Student: The target is a DUF2605 domain-containing protein from Cyanophyceae: MNHQADHTELLRTILKPLLEDFLYWFGRAKSLLENHDMPTLDTAEQADLLARIIGAHQEVMAAKTLFASLGEQVAVDLSVVNQWHQLVAECWTVSIAYHRSQDSTL

The starting binder is a nanobody, numbered sequentially along its chain: QVQLVESGGGLVQAGGSLRLSCAASGFTSGRPIMHWYRQAPGKEREWVAAISLSSGFAHYADSVKGRFTISRDNAKNTVYLQMNSLKPEDTAVYYCNVFEDYDDGSASDYWGQGTQVTVSS

In silico complex, binder last:
């Protein structure tokens, strides 16, 4: 059994779609925070979140480019992926709260 | 139009397990996020877990981490919440929710009707 083939399949089936999801959600969150005040954040918290989103978005773009360039055989550090996941969860929470505040006439 | 139907709730003894299902249809965006929320009597609705339908990756509230597992079956358009080691504190109506935002700055927020989970001591 080829240990390398097992890693490559895992990377392709899990990591590639995950990198695409990160790009999508960070891009959407960046646009939202640049154009609107979030009801759950003060000005400093929003600026901090936006800066972290911009940085993470750039990191994911670089990782996706490298992953594609190396035949989908390059691992990404799990601690970095976990940081991106935690940030995505923050983005979802903030975005959902914003849109729900707009959905009601409150 | 997205439609969500929860099922699988019931009465179970503490330490037991239940599996909730959320059958979904009508998605129009490419990257819906499916959530489970719960609401105990007299409390605010609380987020439990989320899963990306495109990547399958999941996130959990700290209170359920290690006990609950969210998963998807895209062929059946169904999301599951496997709840193990249930505690009386898990008693609530469980809601499936999908949130989508769109390129034009709009968003949609759809909820199911909920399914009751009761955990007896």
């Amino acid at each position: 059994m080829n240990h390398q083939a097992d890693h490559t399949e895992l990377l392709r089936t899990i990591l590639k779609p995950l990198l695409e999801d990160f790009l999508y959600w960070f891009g959407r969150a960046k646009s939202l925070l640049e154009n609107h005040d979030m009801p759950t954040l003060d000005t400093a918290e929003q600026a901090d979140l936006l800066a972290r989103i911009i940085g993470a978005h750039q990191e994911v773009m670089a990782a996706k480019t490298l992953f594609a360039s190396l035949g989908e055989q390059v691992a990404v550090d799990l601690s970095v992926v976990n940081q991106w996941h935690q940030l995505v969860a923050e983005c979802w929470t903030v975005s959902i709260a914003y849109h729900r505040s707009q959905d009601s006439t409150l | 139009q997205v439609q969500l139907v929860e099922s699988g709730g019931g009465l179970v003894q503490a330490g037991g397990s239940l599996r909730l299902s959320c059958a979904a249809s009508g998605f129009t965006s490419g990257r819906p996020i499916m959530h489970w929320y719960r609401q105990a009597p007299g409390k605010e609705r609380e987020w439990v877990a989320a899963i990306s339908l495109s990547s399958g990756f999941a996130h959990y509230a700290d209170s359920v981490k290690g006990r609950f597992t969210i998963s998807r079956d895209n062929a059946k358009n169904t999301v599951y919440l496997q709840m193990n080691s249930l505690k009386p504190e898990d008693t609530a109506v469980y809601y499936c929710n999908v949130f989508e935002d769109y390129d034009d700055g709009s968003a949609s927020d759809y909820w199911g009707q909920g399914t009751q989970v009761t955990v007896s001591s």

Where do they meet?

Tutor: All structures and outcomes here are computed predictions, untested by experiment. The site is helical, with hydrophobic L18, W25, W92 and I96 among charged D21, R28 and R100. The binder's CDR1 and CDR2 loops gather around target D21 and W92, while CDR3 reaches target R28, H99 and R100.

Student: What does A107P do in the binder's CDR3?

Tutor: It ranks worse. Binder A107 rests against target H99, and with proline the model cannot place the nanobody reliably. Proline may restrict the backbone unfavorably here.

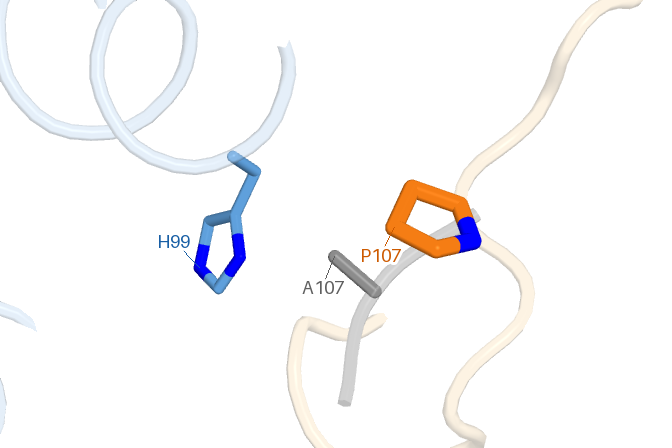
A107P is overlaid on the earlier pose near target H99, with the old side chain gray, the new one orange and the target blue. Each close-up shows one of several predicted models, with close polar atoms joined by dashes; some don't hold up in repeat predictions, and the text doesn't count them.

Student: And D103P, in the same loop?

Tutor: The modelled interface improves, making this the best design so far. Binder D103 gives up a salt bridge to target R28, which proline only grazes, while binder D101 gains a hydrogen bond to target H99. Stiffening the loop at this point may be worth more than the charge pair. P103 carries forward.

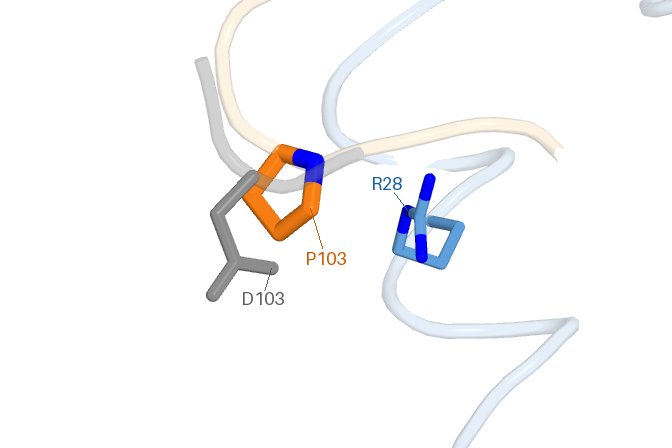
D103P is shown beside target R28.

Student: What about lengthening a CDR3 acid with D109E?

Tutor: Computed binding goes down. Glutamate keeps the salt bridge to target R100 but packs against target H99 instead of R100, and comes near the target's own D103. Binder D101 also loses its bond to H99. Repulsion between the neighboring acids may contribute.

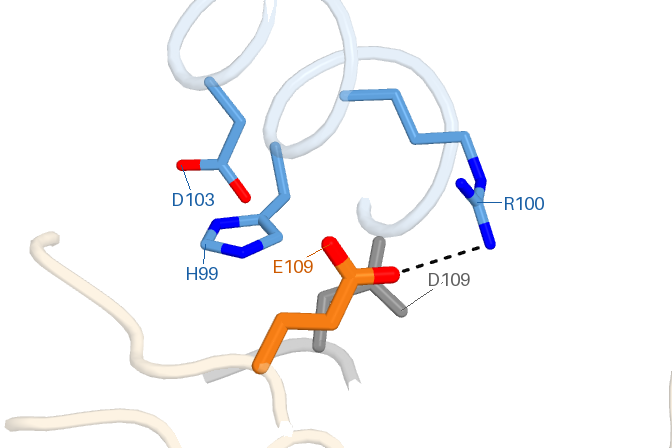
D109E appears with target H99, R100 and D103.

Student: How does F99W fare, also in CDR3?

Tutor: It is far less likely to bind, by the model. Binder F99 lies against target I96 and H99, whereas the mutant has no dependable pose. The larger ring probably does not fit that space.

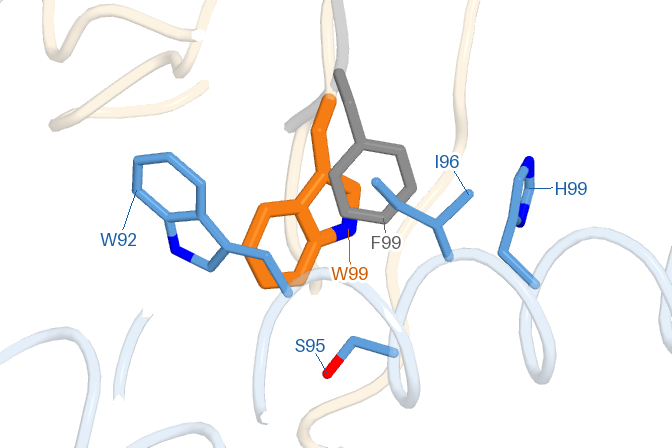
F99W is drawn among target W92, S95, I96 and H99.

Student: What happens with S54G in CDR2?

Tutor: The ranking is about the same, and serine stays. Glycine loses the hydrogen bond to target D21, and binder W111 loses its packing against target R100, but binder R31 gains a salt bridge to target E20. These changes may roughly cancel.

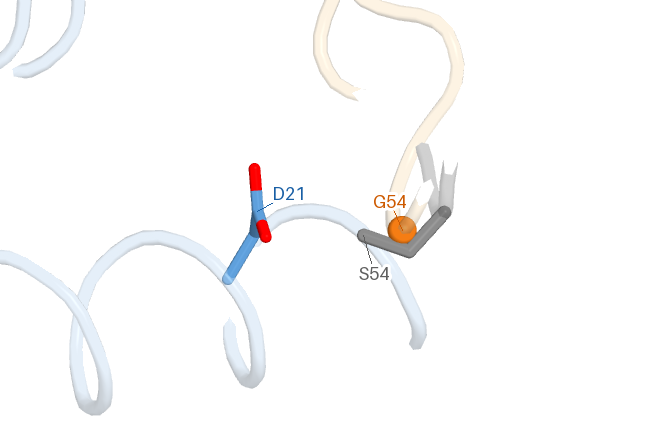
S54G is shown next to target D21.

Student: Suppose R31Y in CDR1 comes with F57I in CDR2?

Tutor: That mutant ranks far worse. Binder R31 forms a salt bridge with target D21 and leans on E20 and Y24, while binder F57 contacts target L18 and H85. With both replaced, no reliable complex emerges, and neither substitution can be blamed alone.

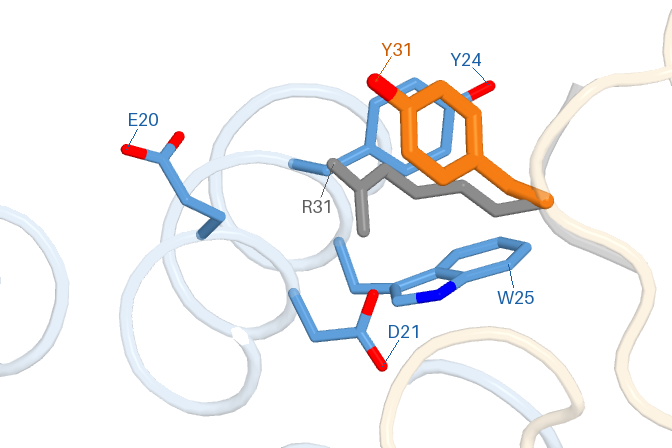
R31Y is overlaid on the earlier pose beside target E20, D21, Y24 and W25.

Student: And R31Y with its CDR1 neighbor G30P?

Tutor: The modelled interface deteriorates. Tyrosine packs against target D21 and Y24 without arginine's salt bridge, and proline loses glycine's faint contact with Y24. Binder H59 also comes off target W92, and binder D101 loses its bond to target H99. Either substitution could be responsible.

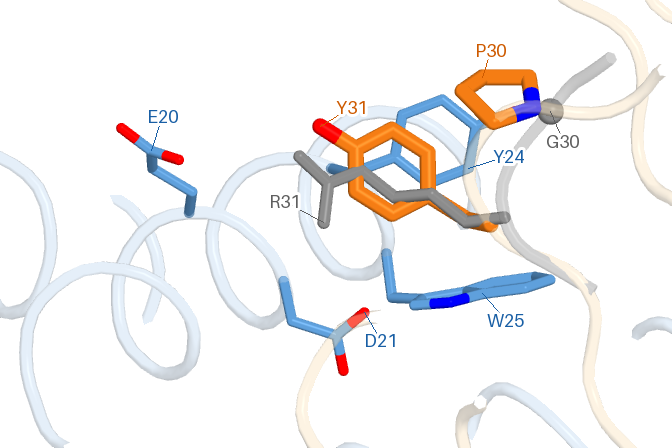
R31Y and G30P appear with target E20, D21, Y24 and W25.

Student: What does S52D do in CDR2?

Tutor: It is expected to reduce affinity sharply. Binder S52 hydrogen-bonds to target D21 and sits against W92. The mutant's placement is uncertain, but a larger, negative side chain beside D21 plausibly brings both crowding and repulsion.

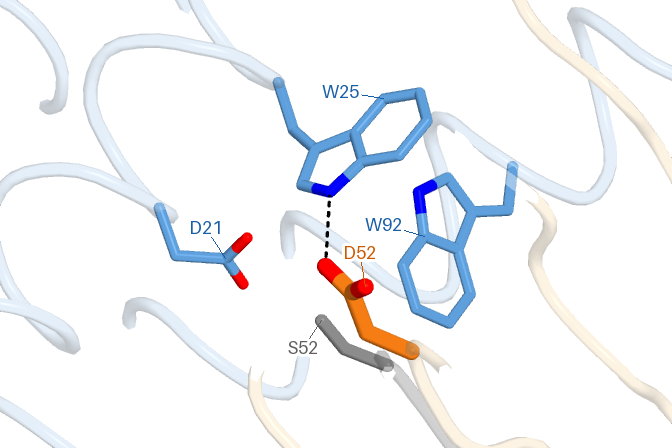
S52D is drawn with target D21, W25 and W92.

Student: How about R31L by itself in CDR1?

Tutor: Computed binding drops steeply. The model finds no convincing arrangement to replace arginine's contacts with target E20, D21 and Y24. Leucine cannot form the salt bridge, and may also lack the reach that arginine and tyrosine have.

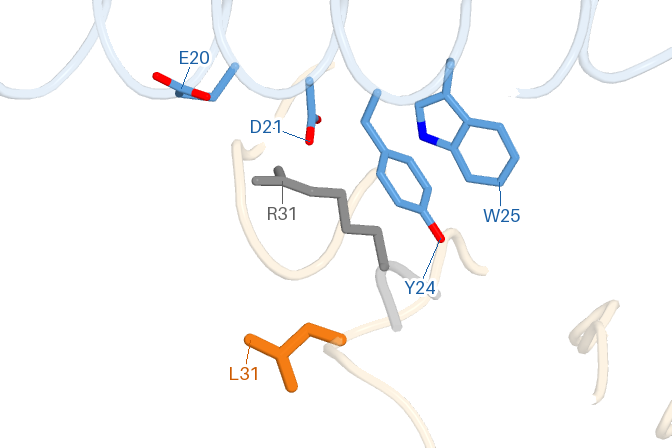
R31L is overlaid on the earlier pose near target E20, D21, Y24 and W25.

Student: And I33M, further along CDR1?

Tutor: It ranks worse. Methionine meets target W25 and W92 just as isoleucine does, so those contacts do not explain it. Elsewhere, binder Y37 loses its hydrogen bond to target R100, and binder H59 trades packing against target W92 for Q86, suggesting a shift in seating.

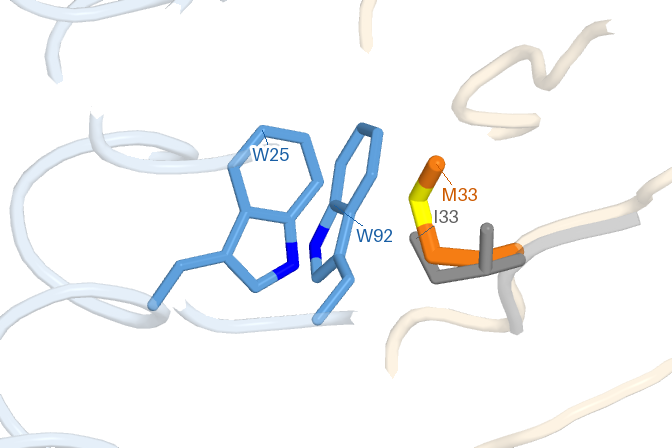
I33M is shown against target W25 and W92.

Student: What comes of S52V in CDR2?

Tutor: The model makes binding much less likely. Valine lacks the hydroxyl that bonds to target D21, and no trustworthy pose results. Since aspartate fares similarly, this spot beside target W92 seems to need a small hydrogen-bond donor.

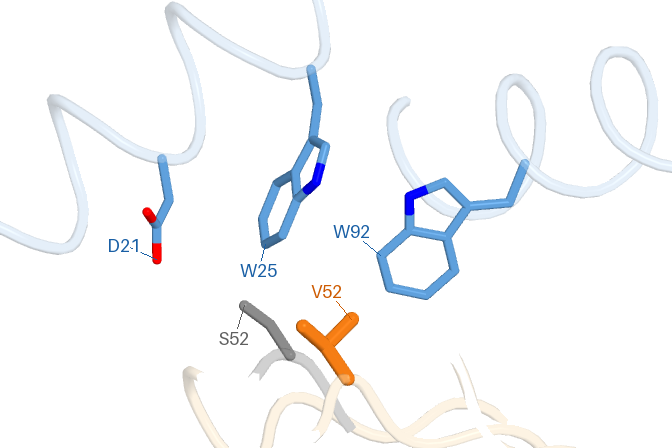
S52V appears beside target D21, W25 and W92.

Student: What if R31Y is paired with L53S in CDR2?

Tutor: The pair is expected to reduce affinity. Tyrosine again exchanges the salt bridge to target D21 for packing against D21 and Y24. Neither residue at binder position 53 touches the target consistently, so any effect there is probably indirect.

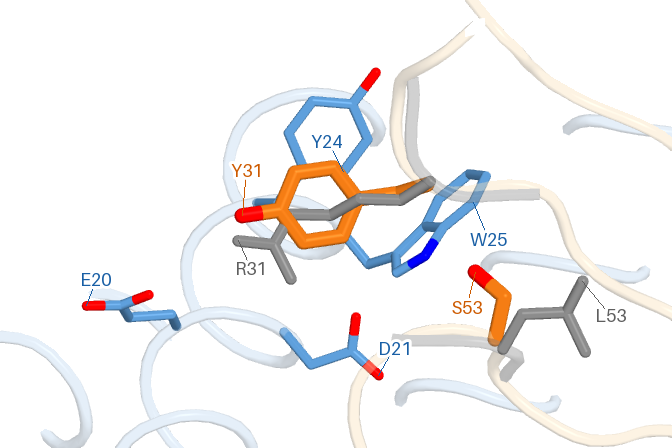
R31Y and L53S are drawn with target E20, D21, Y24 and W25.

Student: How do D101L and A107T fare together in CDR3?

Tutor: Computed binding goes down. Leucine packs against target W25 and R28 and makes backbone hydrogen bonds to Y24 and R28, while threonine adds hydrogen bonds to target H99. However, aspartate's salt bridge to R28 and bond to H99 disappear. So do binder Y102's bond to R28 and the contacts of binder Y37 and W111 with target R100. The gains apparently do not repay the losses.

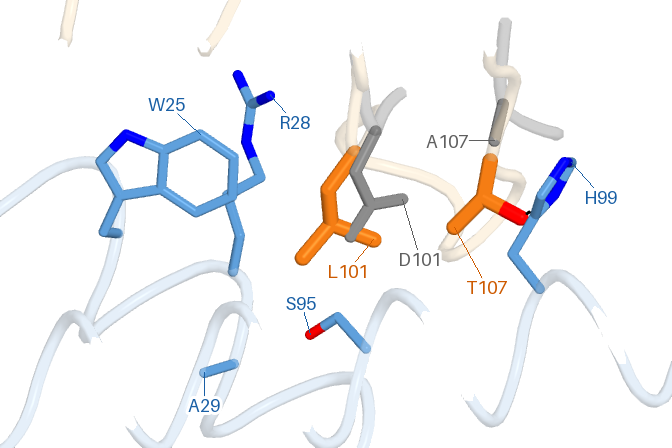
D101L and A107T appear among target W25, R28, A29, S95 and H99.

Student: What about R31Y with I33L, both in CDR1?

Tutor: This mutant ranks better and becomes the best design so far, so both substitutions join P103. Tyrosine lies against target D21 and Y24, again without the salt bridge, and leucine keeps isoleucine's partners, target W25 and W92. The contacts alone do not explain the gain. Leucine's different branching may let the loop settle more comfortably against the tryptophans.

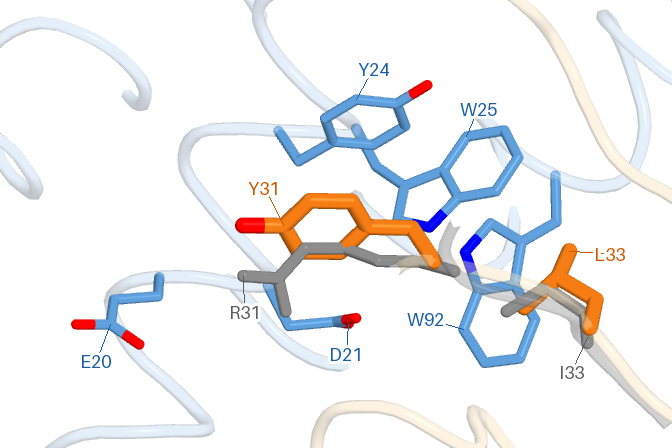
R31Y and I33L are shown with target E20, D21, Y24, W25 and W92.

Student: What does F57I in CDR2 do on that background?

Tutor: It is expected to enhance affinity, and it carries forward. Isoleucine keeps phenylalanine's contacts with target L18 and H85 and adds D21, F22 and W92. The backbone of binder A58 now hydrogen-bonds to target H85, and binder H59 bonds to that residue's backbone, although binder D101 loses packing against target R28. The smaller side chain may let CDR2 sit closer.

This design differs from the earlier R31Y and F57I mutant only by I33L, so leucine makes a large predicted difference in this combination.

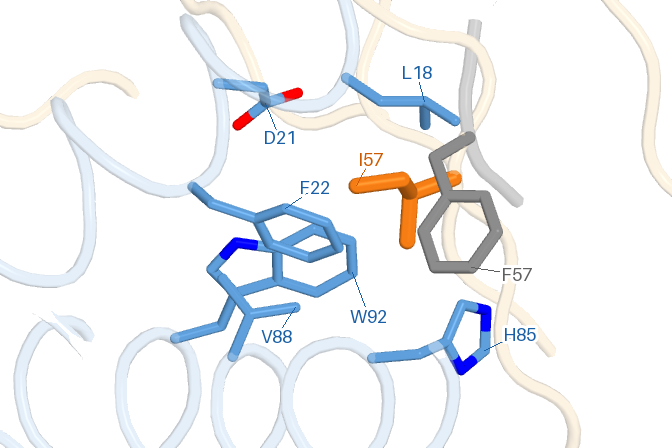
F57I is drawn among target L18, D21, F22, H85, V88 and W92.

Student: And S55G in CDR2 with Y102D in CDR3?

Tutor: The modelled interface deteriorates greatly. Binder S55 packs against target L18 and D21 and hydrogen-bonds to D21, whereas glycine offers only a backbone bond. Aspartate loses binder Y102's backbone bond to target R28 and merely brushes Y24 and R28. Binder D101 gains contacts with target Y24, but binder Y31 leaves target D21, and binder A58 and H59 lose bonds to target H85. The substitutions' separate shares are unknown.

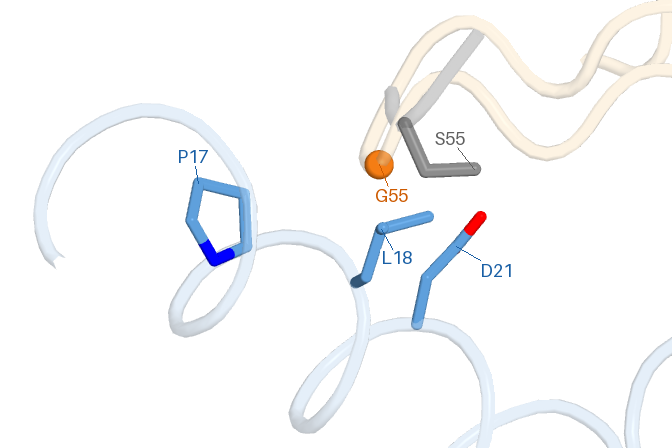
S55G is shown near target P17, L18 and D21.

Student: Which design is best overall?

Tutor: The one carrying R31Y, I33L, F57I and D103P, which ranks far better than the start and has a confidently predicted interface: QVQLVESGGGLVQAGGSLRLSCAASGFTSGYPLMHWYRQAPGKEREWVAAISLSSGIAHYADSVKGRFTISRDNAKNTVYLQMNSLKPEDTAVYYCNVFEDYPDGSASDYWGQGTQVTVSS

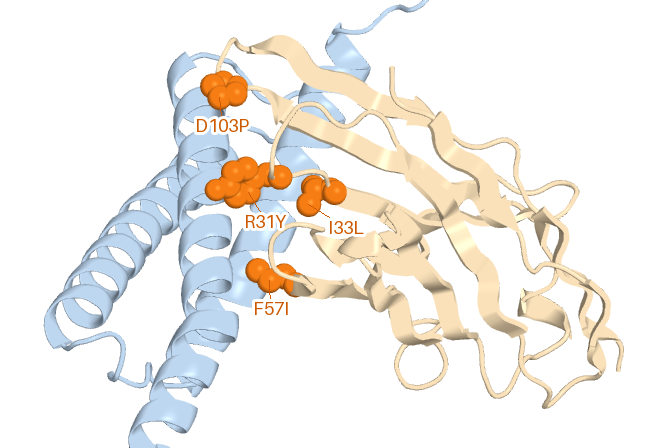
The whole final complex shows the target in pale blue and the binder in pale orange, with the substituted side chains as orange spheres.

Student: So what does this target want from a binder?

Tutor: The predictions favor hydrophobic side chains of the right shape: binder L33 against target W25 and W92, I57 among target L18, F22 and H85, and F99 against target I96. Binder Y31 and I57 come out ahead only in designs containing L33, so they are best treated as a set.

Around that core, they favor small hydroxyl groups facing target D21, especially binder S52 and possibly S55, and hydrogen bonds from binder A58 and H59 to target H85. In CDR3, they favor proline at 103 and aspartates at 101 and 109, paired with target R28 and R100.

On the binder, the predictions argue against leucine at 31, methionine at 33, an acid or a branched hydrophobe at 52, a larger ring at 99, proline at 107 and a longer acid at 109.